# Lecture Notes: Reading a Minibinder Interface on a GNAT Acetyltransferase

The target is a GNAT family acetyltransferase, and the binder is a minibinder of 94 residues.

Target sequence: MDVRVPADSERAAVADRLLRPAYREAEALDPAFSDLDEAVVAEEDCSRWLDDDDRTMFVAYDPEPVGVVSGGVTSSPELYTRGKNCYVDGLYVVPERRREGIAGRLLDRMKAWGRERDCEYASLSVHVDNHAAMAFYEDHGFEPKFRSLRQRL

Starting binder sequence: GFNGGVDLSDPDALKFFENYLKEAKEALEKSKDDPEVRKKLEEFEKALEEYRKFVEENKDKKRLSKKEWKKDVKLFDKLAKARSEAKEAIRAAQ

Modelled complex:
Amino acid sequence: MDVRVPADSERAAVADRLLRPAYREAEALDPAFSDLDEAVVAEEDCSRWLDDDDRTMFVAYDPEPVGVVSGGVTSSPELYTRGKNCYVDGLYVVPERRREGIAGRLLDRMKAWGRERDCEYASLSVHVDNHAAMAFYEDHGFEPKFRSLRQRL
Amino acid sequence: GFNGGVDLSDPDALKFFENYLKEAKEALEKSKDDPEVRKKLEEFEKALEEYRKFVEENKDKKRLSKKEWKKDVKLFDKLAKARSEAKEAIRAAQ
Repeated sequence: MDVRVPADSERAAVADRLLRPAYREAEALDPAFSDLDEAVVAEEDCSRWLDDDDRTMFVAYDPEPVGVVSGGVTSSPELYTRGKNCYVDGLYVVPERRREGIAGRLLDRMKAWGRERDCEYASLSVHVDNHAAMAFYEDHGFEPKFRSLRQRL
Repeated sequence: GFNGGVDLSDPDALKFFENYLKEAKEALEKSKDDPEVRKKLEEFEKALEEYRKFVEENKDKKRLSKKEWKKDVKLFDKLAKARSEAKEAIRAAQ
């Protein structure tokens, strides 16, 4: 199994096999709040991560694309002394390859990328009802830090 | 963001929940059998037993069928939710 940044010629396959399915699963978890813009989803081509020097994605190949992690680097507010943050904005493994440790390998690669960029922290958000993802991330060293609150106006 | 609503777990995810059950039982004792902690721990233990049975029934398979995988996801989500609730009850009792 090979974990790497996709080549330009591979972007369409990554979008079709990994990103769009991942978006559909996230939508299904909270349909009212996470309803997808179908035109935007149709135009997905990985450019959000691969054409931004502060972002990246890693794809697991075996030999086909079977999983993806995506994210980037942000600075902490200047008020605080803490360093840069490596955020994870997506992590997905095709259903038939789950429970093989692929998600953990992808997450580790993303953390290593963050360390290469001198990040002090890694961060992510998990939907309150996504208990399985929460258990996974806690098993991999993440701890809840803040709650995100919302109100309809 | 996309964190798929389905299982990101390692192959040893059951071990994580078994270890947490042990910790949660110790926390119940320290809480002097707090009723909410006891209730949530019993729910967690039941969900873990159901998932453990499912894993045992399927241990010799290289791959689960689509139906079996759907059941795995359902049982695992129930287990993960029960653990989250037990953890919150323990925190609140401290």

No laboratory measurements stand behind these notes: the structures and the effects on binding are all computational predictions.

## The Asp33 Loop and the Start of Helix 1

The first variant carried D33G, set against the starting design as the parent. Asp33 sat in a binder loop and had no steady contact with the target. In the D33G variant, the predicted bond with the target was about as strong as in the parent, so the parent was kept. Gly33 made no steady contact either. Elsewhere, the backbone of the binder's Gly4 gained a hydrogen bond with the backbone of the target's Val93, and the binder's Asp10 no longer sat near the like-charged Asp139 of the target. The neutral result probably reflects how little residue 33 has to do with the target.

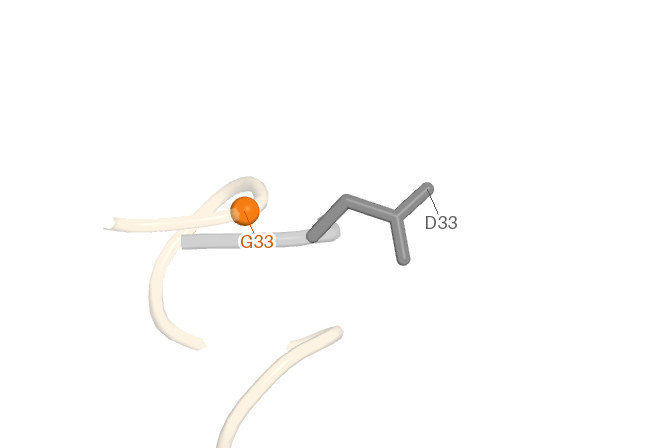
D33G in close-up, with the old side chain in gray and the new one in orange; no target residue (blue) is close enough to be drawn. Throughout, dashed lines are the polar contacts of just the one model drawn; the text counts only contacts that most of the models share.

The next variant carried P11I, again on the starting design. Pro11, in the binder's helix 1, made only loose contact with the target's Arg99, Glu100 and Gly101. When P11I was introduced, the complex with the target was predicted to be far tighter, and this variant became the new parent. Yet Ile11 itself had no steady contact. The gains lay nearby: the binder's Val6 formed a backbone-to-backbone hydrogen bond with the target's Ala133 and packed against Tyr137, while Gly4 again paired with Val93. These may have helped, but the contacts do not explain why a change at residue 11 should matter so much.

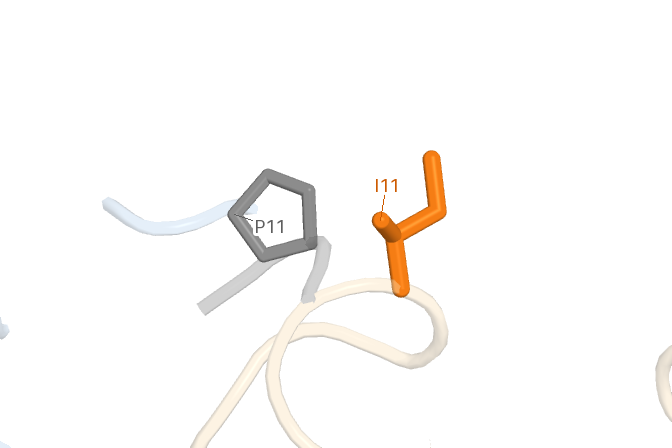
P11I in close-up, with the old binder laid onto the new pose; no target residue is close enough to be drawn.

## The Val6 Loop and the Target's Arginines

The V6Y variant changed a loop residue of the binder. In the parent, Val6 nestled among the target's Leu91, Ala133, Phe136 and Tyr137, and its backbone was hydrogen-bonded to that of Ala133. Annotation for the binder: V6Y was predicted to make it bind the target far worse. The parent stayed in place. The model could not place Tyr6 reliably, so no new contacts can be listed. One plausible reason is size, since tyrosine is much bulkier than valine and may not fit a site that valine filled.

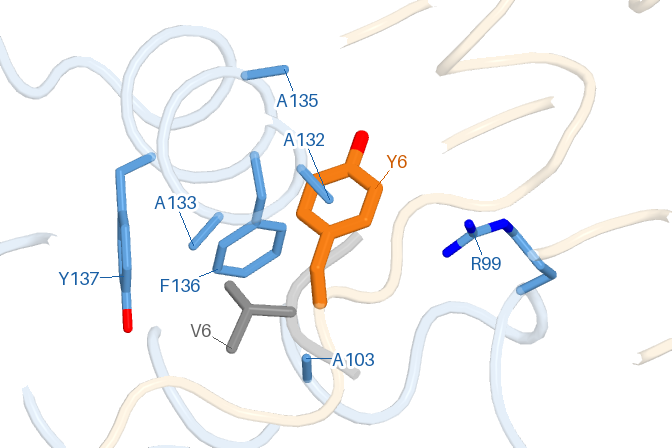
V6Y in close-up, with target residues including Ala133, Phe136 and Tyr137.

The next variant combined D10A in helix 1 with V73E in helix 3. In the parent, the binder's Asp10 formed a salt bridge with the target's Arg99, while Val73 had no steady contact. Once both substitutions were introduced, the interaction between this binder and the target was predicted to strengthen, and the pair was carried forward. Ala10 now met Arg99 through a backbone-to-backbone hydrogen bond, and Glu73 formed a salt bridge with the target's Arg98. The binder's Asp7 took up a salt bridge with Arg99, and its Arg63 formed one with the target's Asp62, though Arg63 also came near the like-charged Arg97. Hydrogen bonds to Arg99 from Leu8 and Tyr51 were lost. An acidic side chain facing Arg98 is a sensible charge match, but the pair was not separated, so neither substitution can claim the gain.

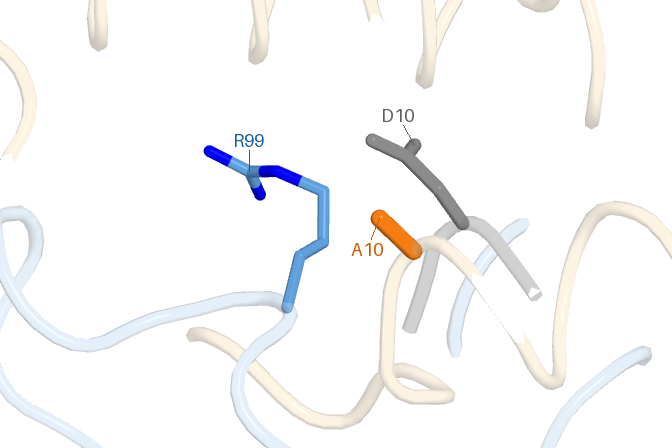
D10A in close-up, with the target's Arg99.

## The Asp33 Loop Again, and the Helical Face from Ala132 to Asp139

D33G was then tried on the new parent, where Asp33 still had no steady contact with the target. In this D33G variant, the predicted bond with the target was about as strong as in the parent, which was retained. Gly33 also touched nothing steadily, and no other contact changed. Distance from the interface is again the likely reason.

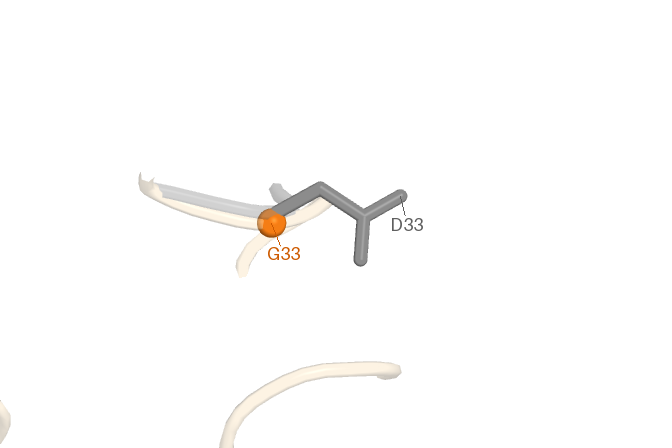
D33G in close-up on the later parent; no target residue is close enough to be drawn.

Another variant joined F76L and K87M, both in helix 3. The parent's Phe76 packed against the target's Arg99 and Ala132, and its Lys87 formed a salt bridge with Glu138. When the two substitutions were introduced, the complex with the target was predicted to be far weaker, and the parent was kept. Leu76 still packed against Arg99 and Ala132, whereas Met87 was only loosely in contact with Glu138. Methionine has no charge to offer Glu138, which may have contributed, but the loss of the aromatic ring at residue 76 cannot be ruled out.

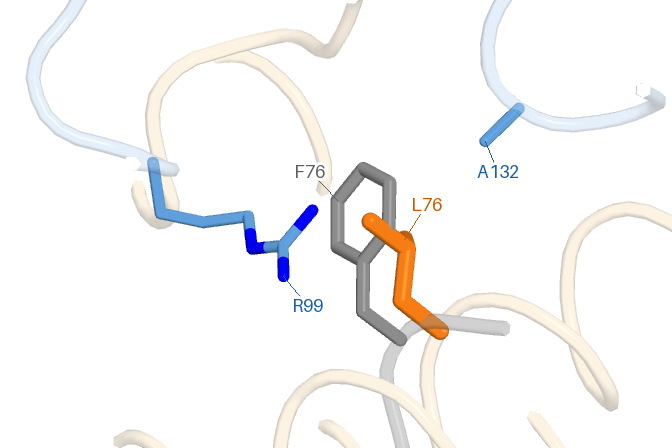
F76L in close-up, with the target's Arg99 and Ala132.

The next variant paired F16L in helix 1 with S84D in helix 3. Phe16 had packed against the target's Ala135 and Asp139. Ser84 had packed against His131 and hydrogen-bonded to it. Annotation for the binder: F16L with S84D was predicted to make it bind the target worse, so the parent stood. Leu16 kept Asp139 but lost Ala135, while Asp84 kept both kinds of contact with His131. The smaller side chain at residue 16 may therefore have covered too little surface, though the two effects were not isolated.

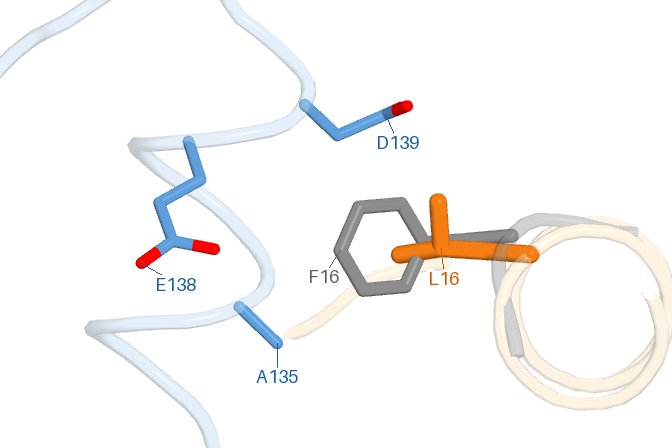
F16L in close-up, with the target's Ala135, Glu138 and Asp139.

## The First Strand and Its Partners

Four substitutions came together in the next variant: F2L, S9K, S84P and K87R. In the parent, Phe2 packed among the target's Leu19, Ala22, Tyr23, Val68, Gly90, Leu91 and Tyr92, with backbone-to-backbone hydrogen bonds to Asp89 and Leu91. Ser9 packed against Glu100, Ser84 packed against and hydrogen-bonded to His131, and Lys87 bridged to Glu138. Once these four were introduced, the interaction between this binder and the target was predicted to persist almost unaltered; the parent was not replaced. Leu2 kept its backbone bonds but packed only against Tyr23. Lys9 reached Glu100 and Gly101, Pro84 kept its packing but lost the hydrogen bond, and Arg87 preserved the salt bridge. The binder also gained a backbone hydrogen bond from Gly1 to Ser125 and packing of Arg83 against Ala135. Losses and gains may have offset one another.

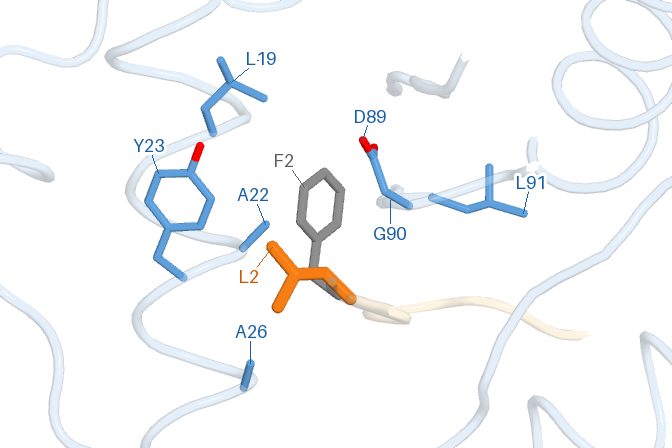
F2L in close-up, with target residues including Tyr23, Asp89 and Leu91.

Another four-part variant carried F2Q, L8V, F16I and E73P. The parent's Phe2 made the broad contacts just described, Leu8 packed against the target's Phe136 and Asp139, Phe16 against Ala135 and Asp139, and Glu73 bridged to Arg98. In this variant, the predicted bond with the target was far weaker than in the parent, which remained in use. None of the four new residues could be placed with confidence, so their contacts are unknown. Polar glutamine is a poor match for a greasy pocket, and proline cannot offer Arg98 a charge; either could have contributed.

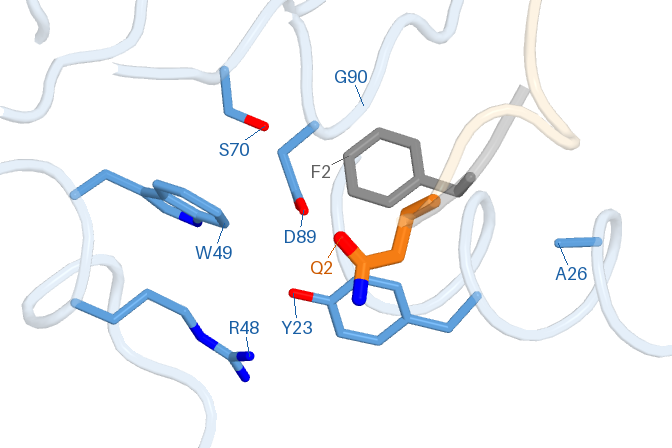
F2Q in close-up, with target residues including Tyr23, Asp89 and Gly90.

## Helix 3 Opposite Met134 to Glu138

The next variant carried I11P, E18D, K66E and R83W. In the parent, Ile11, Glu18 and Lys66 had no steady contact with the target, while Arg83 formed a salt bridge with Glu138. When the four were introduced, the complex with the target was predicted to be tighter, and all four were carried forward. Pro11, Asp18 and Glu66 still made no steady contact. Trp83 gave up the salt bridge and packed against Met134, Ala135 and Glu138. Its large aromatic surface suits Met134 and Ala135, making it a plausible contributor, but the other three substitutions cannot be excluded.

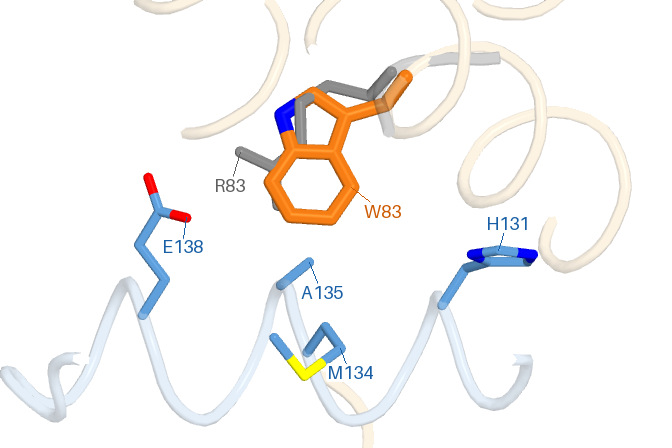
R83W in close-up, with the target's His131, Met134, Ala135 and Glu138.

## Strand, Loop and Helix Against the New Parent

F2L returned on this parent, now with E73W. Phe2 still had its broad packing and its backbone bonds to Asp89 and Leu91, and Glu73 still bridged to Arg98. Annotation for the binder: F2L with E73W was predicted to make it bind the target worse, and the parent was kept. Leu2 again packed only against Tyr23 while keeping its backbone bonds, and Gly1 again gained a backbone hydrogen bond to Ser125. Trp73 packed against Arg99 but, being uncharged, could not replace the salt bridge. That loss may have mattered, though the shared result does not prove it.

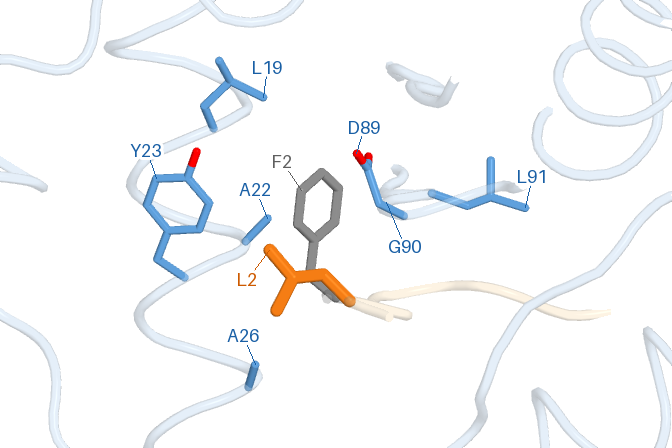
F2L in close-up on the later parent, with target residues including Leu19, Tyr23 and Leu91.

The following variant combined D7T, L8M, F16R and D72Y. Asp7 had packed against the target's Arg99, bridged to it, and used its side chain to hydrogen-bond to its backbone. Leu8 packed against Phe136 and Asp139, Phe16 against Ala135, Glu138 and Asp139, and Asp72 both packed against and bridged to Arg99. Once the four were introduced, the interaction between this binder and the target was predicted to weaken greatly; the parent was retained. Thr7 hydrogen-bonded to the backbone of Arg98 instead, Met8 kept only Asp139, Arg16 packed against and bridged to Asp139, and Tyr72 merely packed against Arg99. The Val6 backbone bond to Ala133 also disappeared, as did the packing of Phe17 on Ala135 and of Arg63 on Arg97. Removing two acids that faced Arg99 is a likely cost, but not one that can be isolated.

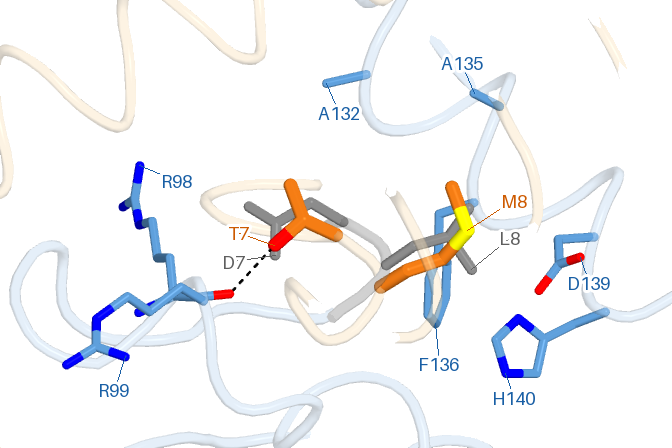
D7T and L8M in close-up, with target residues including Arg98, Arg99, Phe136 and Asp139.

L8F was then tested alone. Leu8 packed against the target's Phe136 and Asp139 in the parent. In the L8F variant, the predicted bond with the target was weaker than in the parent, which was kept. Phe8 held both contacts and added Ala135, and the binder's Ala10 gained packing on Arg99. However, Val6 lost its backbone bond to Ala133, and Ser9 lost its packing on Glu100. The larger ring may have disturbed its neighbours in the loop.

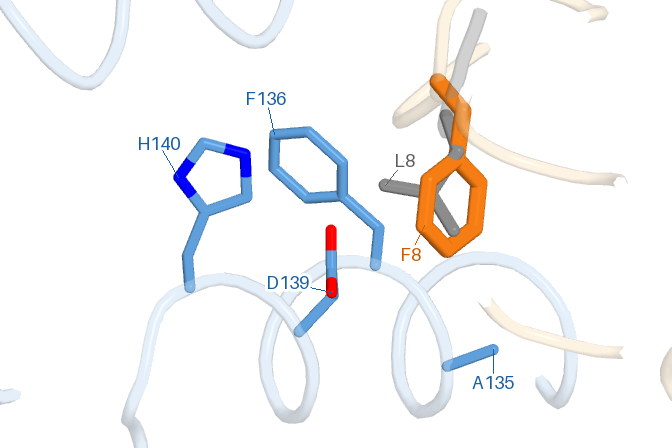
L8F in close-up, with the target's Ala135, Phe136, Asp139 and His140.

E73Q also came alone, replacing the Glu73 that bridged to the target's Arg98. When E73Q was introduced, the complex with the target was predicted to be essentially no different, and the parent stood. Gln73 formed hydrogen bonds to Arg98 and Arg99. A polar side chain that can still hydrogen-bond to the arginines seems to have made up for the missing charge.

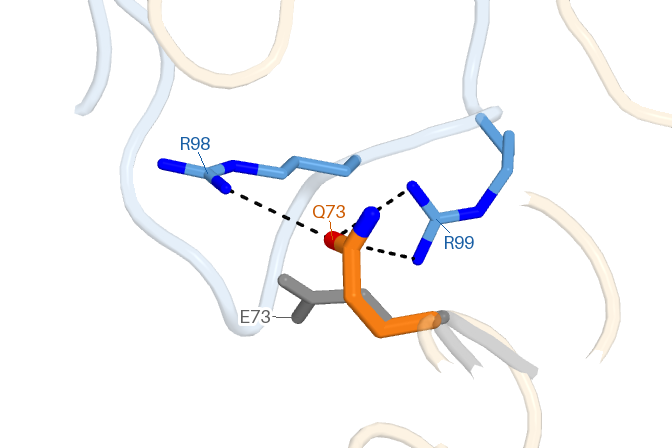
E73Q in close-up, with the target's Arg98 and Arg99.

Another variant carried G1S, G4Q, A80N and K81F. Gly1 had been loosely in contact with the target's Ala26 and Asp89, and Gly4 formed backbone-to-backbone hydrogen bonds with Leu91 and Val93. Ala80 packed against His131 and Ala132, and Lys81 against His131. Annotation for the binder: these four substitutions were predicted to make it bind the target worse, so the parent was not replaced. Ser1 packed against Asp89, Gln4 kept its backbone bonds and added packing on Glu25, Ala26 and Tyr92, and Asn80 kept its neighbours. Phe81 was left only loosely near His131. Phe17 lost its packing on Ala135, and Lys87 its salt bridge with Glu138. Losing that charge pair may have outweighed the new contacts, but no single substitution can be blamed.

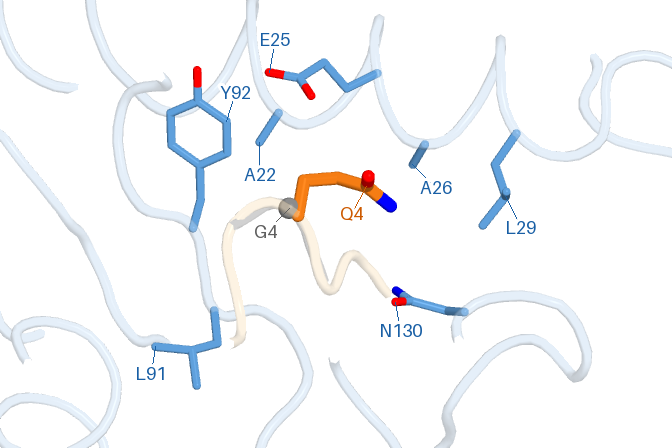
G4Q in close-up, with target residues including Glu25, Ala26, Leu91 and Tyr92.

## The Final Design and What This Target Wants

The best design overall was the parent that carried D10A, E18D, K66E, V73E and R83W relative to the start, with proline back at residue 11. It was predicted to bind far better than the starting design, in a confidently modelled pose.

Final binder sequence: GFNGGVDLSAPDALKFFDNYLKEAKEALEKSKDDPEVRKKLEEFEKALEEYRKFVEENKDKKRLSEKEWKKDEKLFDKLAKAWSEAKEAIRAAQ

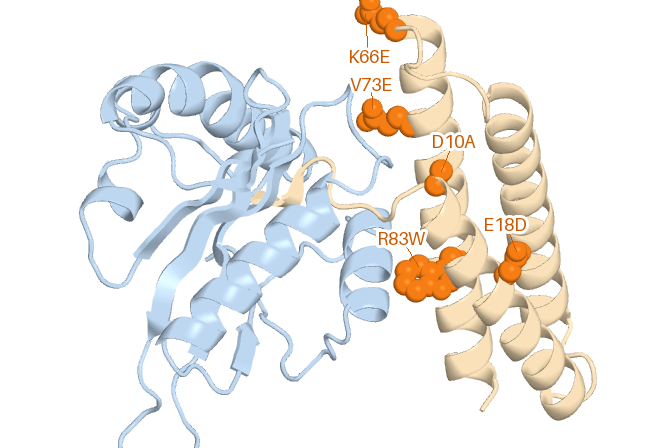
The whole final complex, with the target in pale blue, the binder in pale orange, and the side chains that differ from the start as orange spheres.

The predictions favor a compact, greasy loop on the binder. Val6 and Leu8 meet the target around Ala133 and Phe136, and the single substitutions V6Y and L8F both point against larger aromatic side chains there. At residue 2, phenylalanine fills a pocket lined by Leu19, Tyr23 and Leu91. Leucine was tolerated in one combination but not in another, so the need for the ring is unsettled; glutamine appeared only in a variant that fared far worse. Phenylalanine at residue 16 is the safer choice, since leucine, isoleucine and arginine each appeared in weaker variants, always with other changes.

The target's Arg98 and Arg99 call for acidic or hydrogen-bonding partners. Asp7 and Asp72 serve Arg99, and residue 73 accepts glutamate or glutamine about equally; tryptophan and proline there came only in weaker combinations. Opposite Glu138, a positive charge at residue 87 looks worth keeping: arginine was tolerated within a combination, while methionine was part of a much weaker one. Tryptophan at residue 83 is promising against Met134 and Ala135, though its share of the gain is unproven.

Two cautions remain. Residue 11 gave a large predicted gain as isoleucine, yet proline returned within a later improvement, so neither is a rule. And Asp33, far from the target, could change without much effect, so effort is better spent on residues that face the target.